Tuning a nanobody against cyclin D1

Human cyclin D1 helps drive cells from G1 into S phase. The target here is its N-terminal cyclin domain, and the site is a mostly helical surface with an adjoining loop.

Target sequence: LRAMLKAEETCAPSVSYFKCVQKEVLPSMRKIVATWMLEVCEEQKCEEEVFPLAMNYLDRFLSLEPVKKSRLQLLGATCMFVASKMKETIPLTAEKLCIYTDNSIRPEELLQMELLLVNKLKWNL

Starting nanobody: EVQLVESGGGLVQPGGSLTLSCAASGFDLGYAYLAWYRQAPGKKRELVAAISIRSRTQYMDSVKGRFTISRDNAKNSVYLQMNSLRAEDTAVYYCARLALVVDGVGSWGQGTLVTVSS

Computed backbone of the complex, before any changes:
Amino acid sequence: LRAMLKAEETCAPSVSYFKCVQKEVLPSMRKIVATWMLEVCEEQKCEEEVFPLAMNYLDRFLSLEPVKKSRLQLLGATCMFVASKMKETIPLTAEKLCIYTDNSIRPEELLQMELLLVNKLKWNL
Amino acid sequence: EVQLVESGGGLVQPGGSLTLSCAASGFDLGYAYLAWYRQAPGKKRELVAAISIRSRTQYMDSVKGRFTISRDNAKNSVYLQMNSLRAEDTAVYYCARLALVVDGVGSWGQGTLVTVSS
Repeated sequence: LRAMLKAEETCAPSVSYFKCVQKEVLPSMRKIVATWMLEVCEEQKCEEEVFPLAMNYLDRFLSLEPVKKSRLQLLGATCMFVASKMKETIPLTAEKLCIYTDNSIRPEELLQMELLLVNKLKWNL
Repeated sequence: EVQLVESGGGLVQPGGSLTLSCAASGFDLGYAYLAWYRQAPGKKRELVAAISIRSRTQYMDSVKGRFTISRDNAKNSVYLQMNSLRAEDTAVYYCARLALVVDGVGSWGQGTLVTVSS
């Protein structure tokens, strides 16, 4: 019974993480980042699987780890970076993704976030 | 150097039309979200219209159906077509390059004044 009650109280990898895990990230912010991620994937003509996979990574990470709102675009860029490497013959580069953030993110930051992301997802990509 | 230079402002009668232009330099519009803001005297600067990388648009409610944001990446320019102008549209209009998610504008232009009066 306690395990069932605890499972009911914990966040699943869905929008419920806005209440249980996230303190700064709001549903409107997810919509903004997701829209941006879709447009980058479309502009770069990524394989059609890249965007939904990147969103899966984003939602799974947000279900596990509190993220400051100032780092949400970096997380979105990192999710696209990893998803692209998994699905594409010629993946997105860190440099290209940084350009799409208006250079608000350095490539070194994206590579550091990549390590955090894949560790949090237990390499279950 | 990133620059945004607005032009096309002026005096126009109610019901009239005006086209604002914004010439960008120092960056490629193809990678940027762009917007028009306006600031009426004594008021906060407010978002009027925005255009995404793929030309998806957003408008404040009071200008929907009257204003159209567009861009021409080959000319590195963004435009605001303003039709059916009203006195309450009087403001300084600013072209902006957005910094997403952190509630900010990455770059501003100098502004162009639009005056709507009889």

Every structure and binding effect below is computed, and nothing has been measured. Residues are numbered sequentially along each chain, without an antibody numbering scheme, and belong to the nanobody unless marked as the target's. Each candidate makes swaps in the binding loops (CDRs) of the current lead, the best design so far.

Problem: What does R54N+V102H do to the starting design?

Solution: Predicted affinity is lower. CDR2 loses a positive charge and CDR3 gains a polar ring, but neither design docks reliably enough to show why that matters.

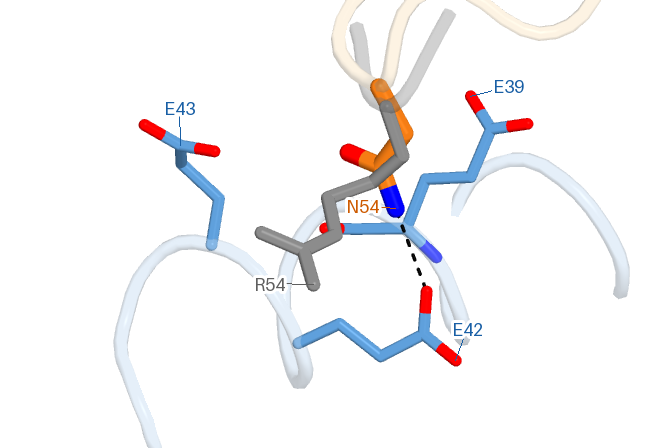
R54N, with the old side chain in gray, the new one in orange, and target E39, E42 and E43 in blue. These views use one predicted model apiece and draw its polar contacts as dashes; a bond that most other predictions lack is treated as absent in the text.

Problem: How does R54Y+R97N fare?

Solution: It is predicted to bind worse. CDR2 and CDR3 each give up an arginine, and the nanobody's placement remains uncertain.

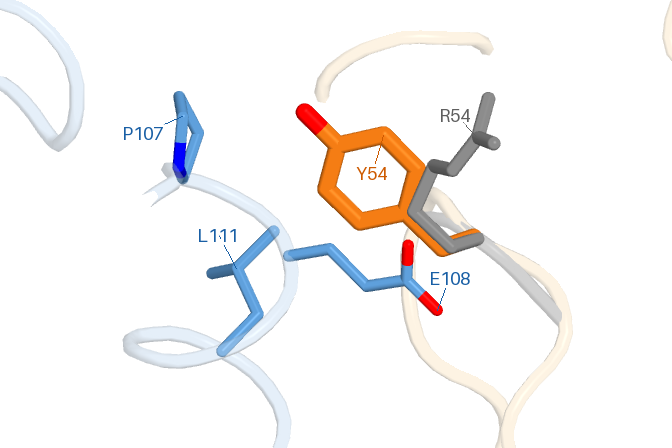
R54Y near target P107, E108 and L111, with the old binder overlaid on the new pose.

Problem: What about R54E+R97K?

Solution: Again, predicted affinity is lower. The charge reverses at 54 and stays positive at 97, with no dependable structure to interpret.

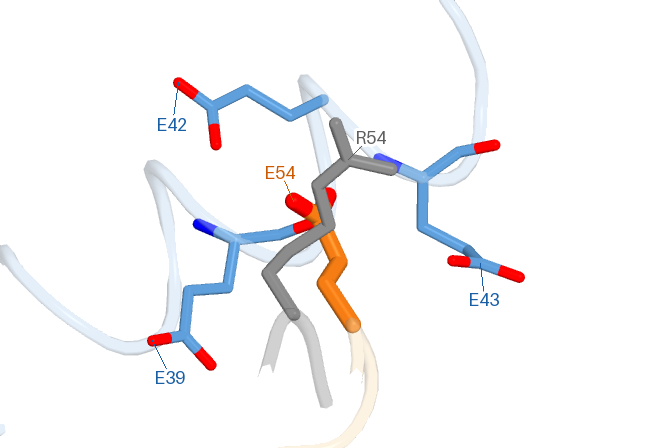
R54E beside target E39, E42 and E43.

Problem: What happens with R54K alone?

Solution: Predicted binding is about the same. Lysine preserves the positive charge, the docking stays unresolved, and the starting design remains the current lead.

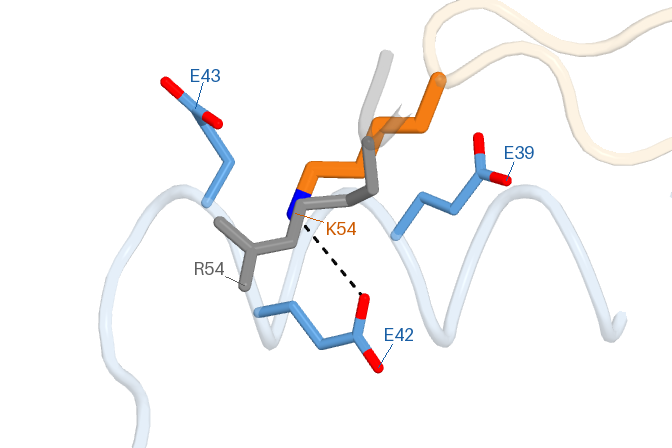
R54K beside target E39, E42 and E43.

Problem: What does A99R do in CDR3?

Solution: This candidate is predicted to bind better and becomes the current lead. A credible pose appears, with R99 just grazing target D102 and S104. Positive charge may suit that acidic loop, though so little contact hardly explains the gain.

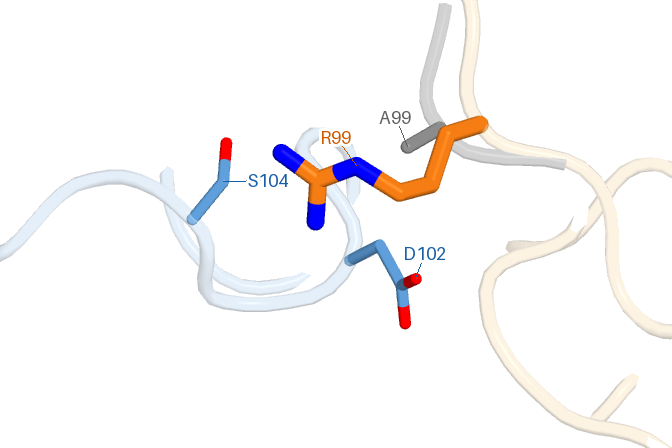
A99R with target D102 and S104.

Problem: How does R97L+R99P compare?

Solution: Predicted affinity is far lower. R97's salt bridge to target D102 disappears, along with any reliable pose. Lost charge or proline's constraint on the backbone could be responsible.

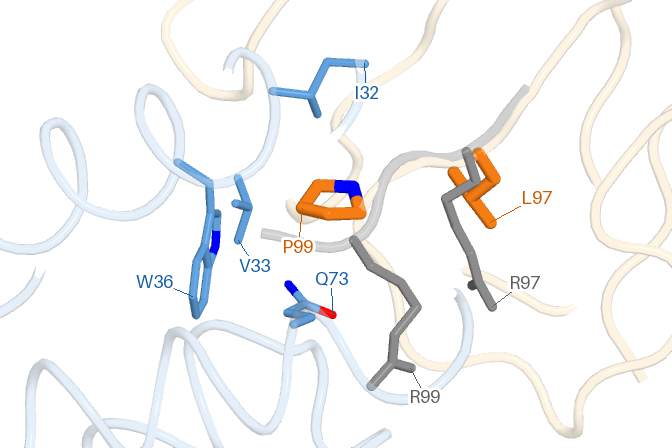
R97L+R99P near target I32, V33, W36 and Q73, with the old binder overlaid on the new pose.

Problem: What comes of I53L in CDR2?

Solution: Predicted affinity is higher, and the swap is kept. Both residues lie against target E39 and Y100 and hydrogen-bond to that glutamate through their backbone. Leucine trades contact with target V40 for target E43, so its different branching may fit this helix better.

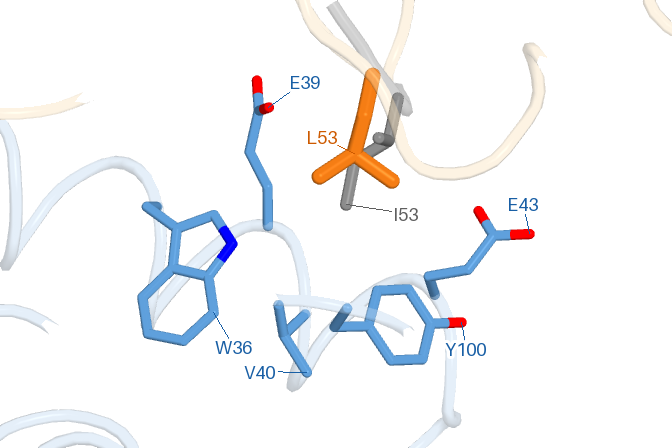
I53L among target W36, E39, V40, E43 and Y100.

Problem: Where does Y33R+R97N land?

Solution: It is predicted to bind far worse. In the current lead, Y33 of CDR1 rests on target W36 and hydrogen-bonds to target E39, while R97 pairs with target D102. Replacing both leaves no trustworthy pose, and either loss could matter.

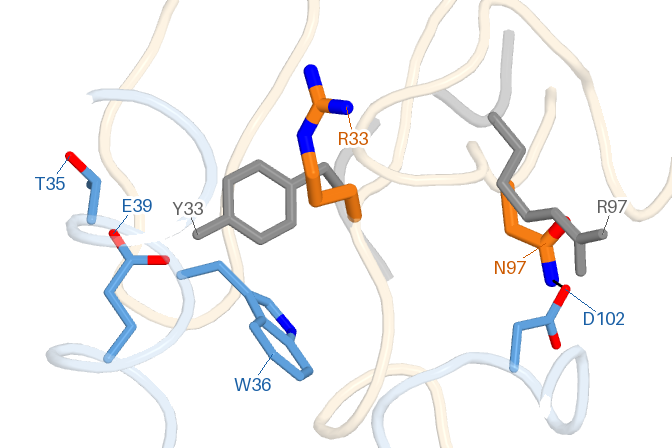
Y33R+R97N with target T35, W36, E39 and D102.

Problem: What is the effect of L53W?

Solution: Predicted affinity hardly moves, so leucine stays. Tryptophan reaches target W36 and V40 as the pose shifts, but the backbone hydrogen bond goes, as does R54's packing against target E42 and E43. The gains and losses may cancel.

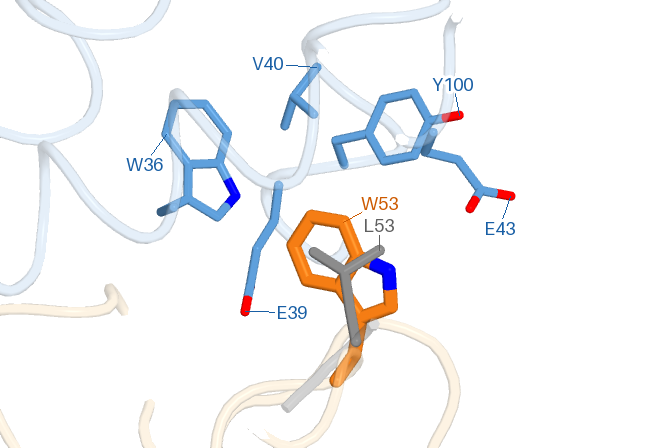
L53W among target W36, E39, V40, E43 and Y100.

Problem: How does R54H perform?

Solution: Predicted affinity is much lower. R54 forms salt bridges with target E42 and E43, whereas the histidine version has no convincing placement. Since lysine was tolerated earlier, this acidic patch probably favors a long, positive side chain over a shorter, mostly neutral ring.

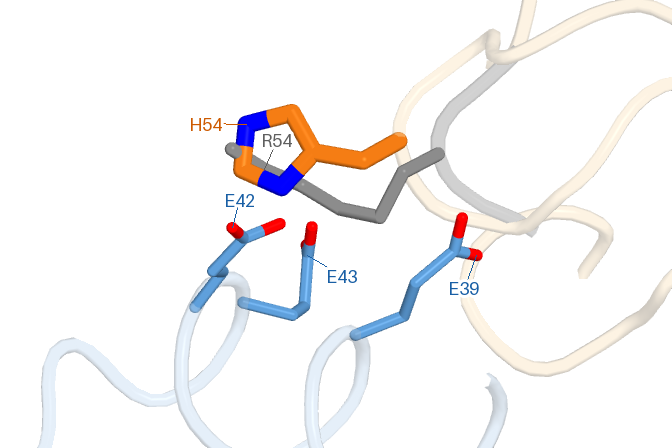
R54H beside target E39, E42 and E43.

Problem: What does L100D change in CDR3?

Solution: Predicted binding holds level, and the current lead stands. Leucine's hydrophobic contacts with target I32 and W36 give way to aspartate's light brush with target S70 and Q73. Neighboring V101 picks up target W36 and Q73, perhaps compensating.

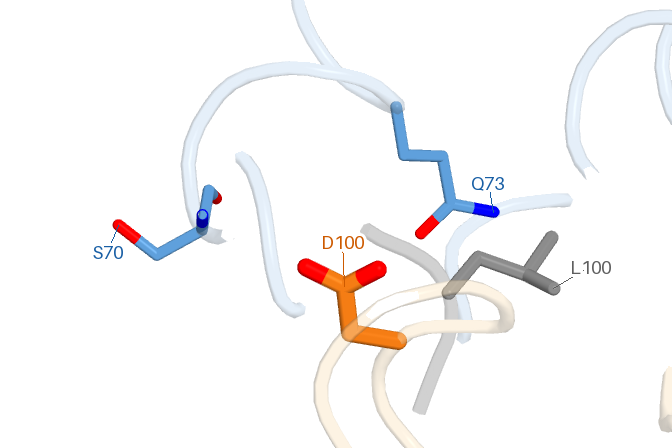
L100D near target S70 and Q73, with the old binder overlaid on the new pose.

Problem: What follows from Y33H+R56H?

Solution: The pair is predicted to bind far worse. It removes both the tyrosine on target W36 and the CDR2 arginine that bridges to target E39 and E42. The pose becomes uncertain, and neither swap can be singled out.

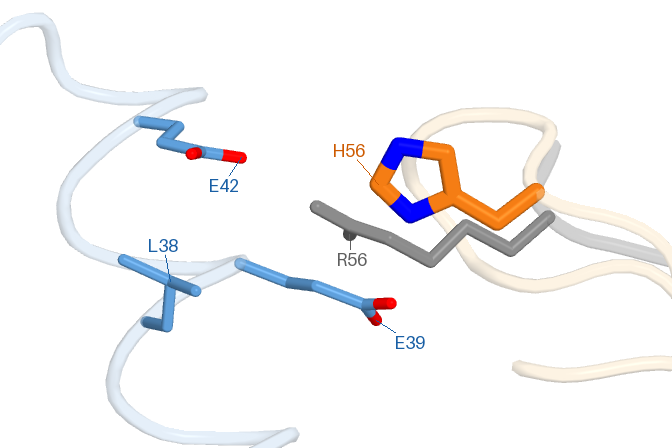
R56H with target L38, E39 and E42.

Problem: How does G30R+L100D turn out?

Solution: Predicted affinity is higher, and both swaps enter the current lead. D100 leaves target I32 and W36 for target Q73, V101 gains target W36 and Q73, and V102 gains target M29. Because L100D alone made little difference, G30R appears to contribute, by itself or in combination. The contacts do not show how, since position 30 in CDR1 has no lasting target contact before or after.

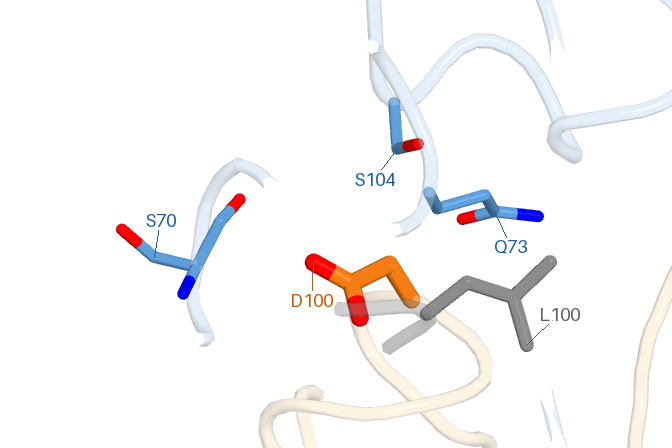
L100D near target S70, Q73 and S104, with the old binder overlaid on the new pose.

Problem: What does A32H+R97S do?

Solution: This candidate is predicted to bind worse. In CDR1, H32 presses against target D102, which alanine only skimmed, while S97 loses the salt bridge to it. Added bulk, lost charge pairing or both may be the cost.

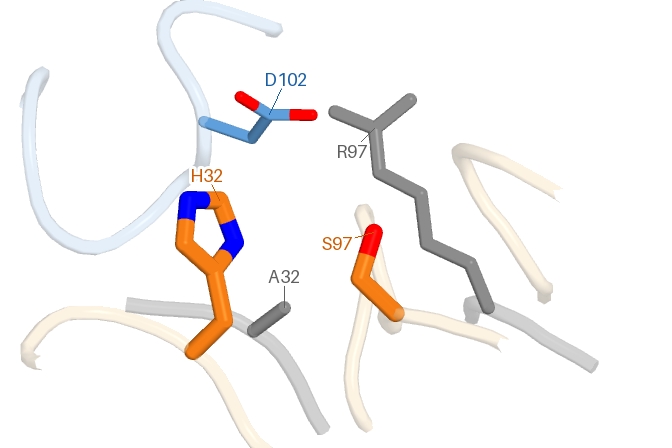
A32H+R97S around target D102.

Problem: And R97Y+V102T?

Solution: Predicted affinity is essentially unchanged, so neither swap is kept. Y97 replaces the salt bridge to target D102 with a hydrogen bond. Where V102 lay against target M29, K69 and L72, T102 meets target V33 and L72 and hydrogen-bonds to the backbone of target K69 and Q73. In this pairing, at least, the charge at 97 seems dispensable.

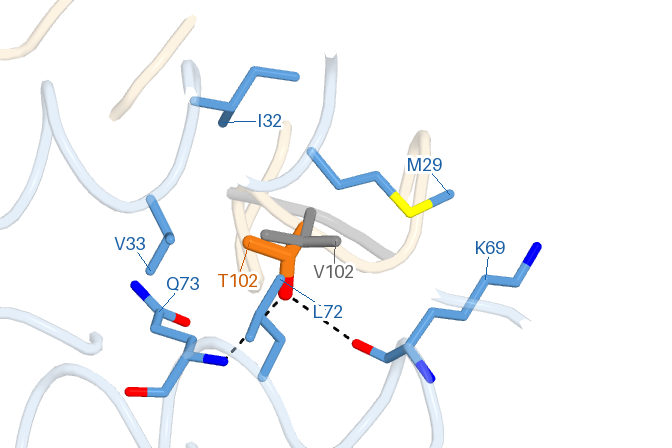
V102T among target M29, I32, V33, K69, L72 and Q73.

Problem: What results from S52T+R54K in CDR2?

Solution: The pair is predicted to bind better and is carried forward. T52 keeps serine's hydrogen bond to target E39 and adds packing against it. K54 retains the salt bridge to target E43 but loses the one to target E42, while D103 gains one to target K69. Threonine's extra methyl may help, though it is never tested alone.

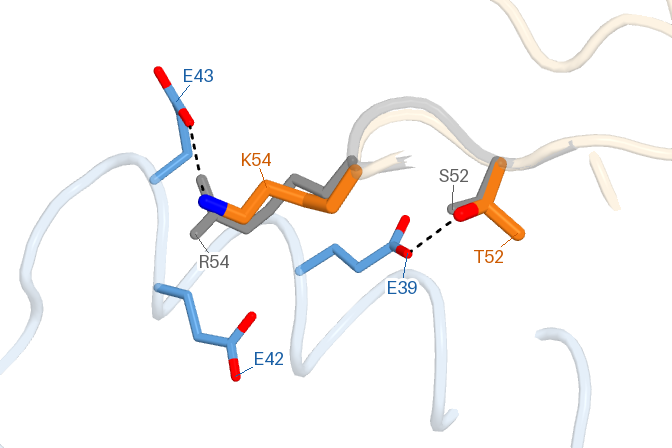
S52T+R54K beside target E39, E42 and E43.

Problem: How does A32F fare?

Solution: Predicted affinity is far lower. Phenylalanine makes fuller contact with target D102 than alanine does, but Y33 loses its hydrogen bond to target E39 and R56 its salt bridge to target E42. A bulky, nonpolar ring beside an aspartate may unsettle the interface, despite new contacts elsewhere.

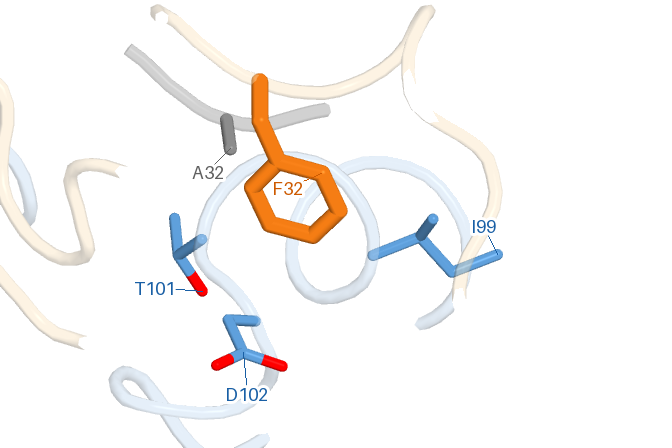
A32F with target I99, T101 and D102.

Problem: What happens with D103M in CDR3?

Solution: Predicted binding is about level, and aspartate stays. Methionine still lies against target K69 and S70 but cannot form the salt bridge to that lysine. Either the bridge adds little, or new hydrogen bonds from Y33 and R99 to the target's backbone offset its loss.

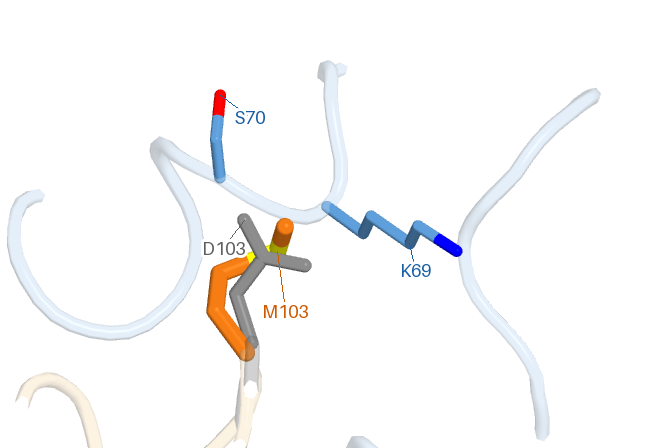
D103M beside target K69 and S70.

The best design overall carries G30R+S52T+I53L+R54K+A99R+L100D. It has a confidently modelled interface and is predicted to bind far better than the start.

Final nanobody: EVQLVESGGGLVQPGGSLTLSCAASGFDLRYAYLAWYRQAPGKKRELVAAITLKSRTQYMDSVKGRFTISRDNAKNSVYLQMNSLRAEDTAVYYCARLRDVVDGVGSWGQGTLVTVSS

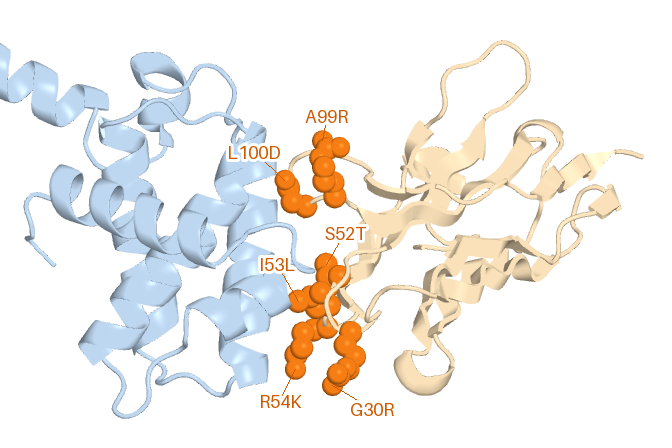
The final complex, with the target in pale blue, the nanobody in pale orange, and side chains that differ from the start as orange spheres.

So what does cyclin D1 want from a binder? The predictions favor a CDR2 that complements the acidic stretch of target E39, E42 and E43. That means a small hydroxyl-bearing residue at 52, leucine or tryptophan at 53, and long, positive side chains at 54 and 56. In CDR1, they favor a small residue at 32 between two tyrosines, with Y31 against target I99 and Y100, and Y33 engaging target W36 and E39.

In CDR3, the favored design pairs R97 with target D102, sets V101 and V102 against a hydrophobic patch of target M29, I32, W36 and L72, and places D103 by target K69, where methionine also serves. Arginine at 99 raises predicted affinity with little direct contact, as does arginine at 30 alongside D100.

The predictions argue most directly against histidine at 54 and phenylalanine at 32. Replacing Y33 or R56, putting proline at 99, or leaving 97 without a polar link to target D102 also looks risky, though that evidence comes only from paired swaps.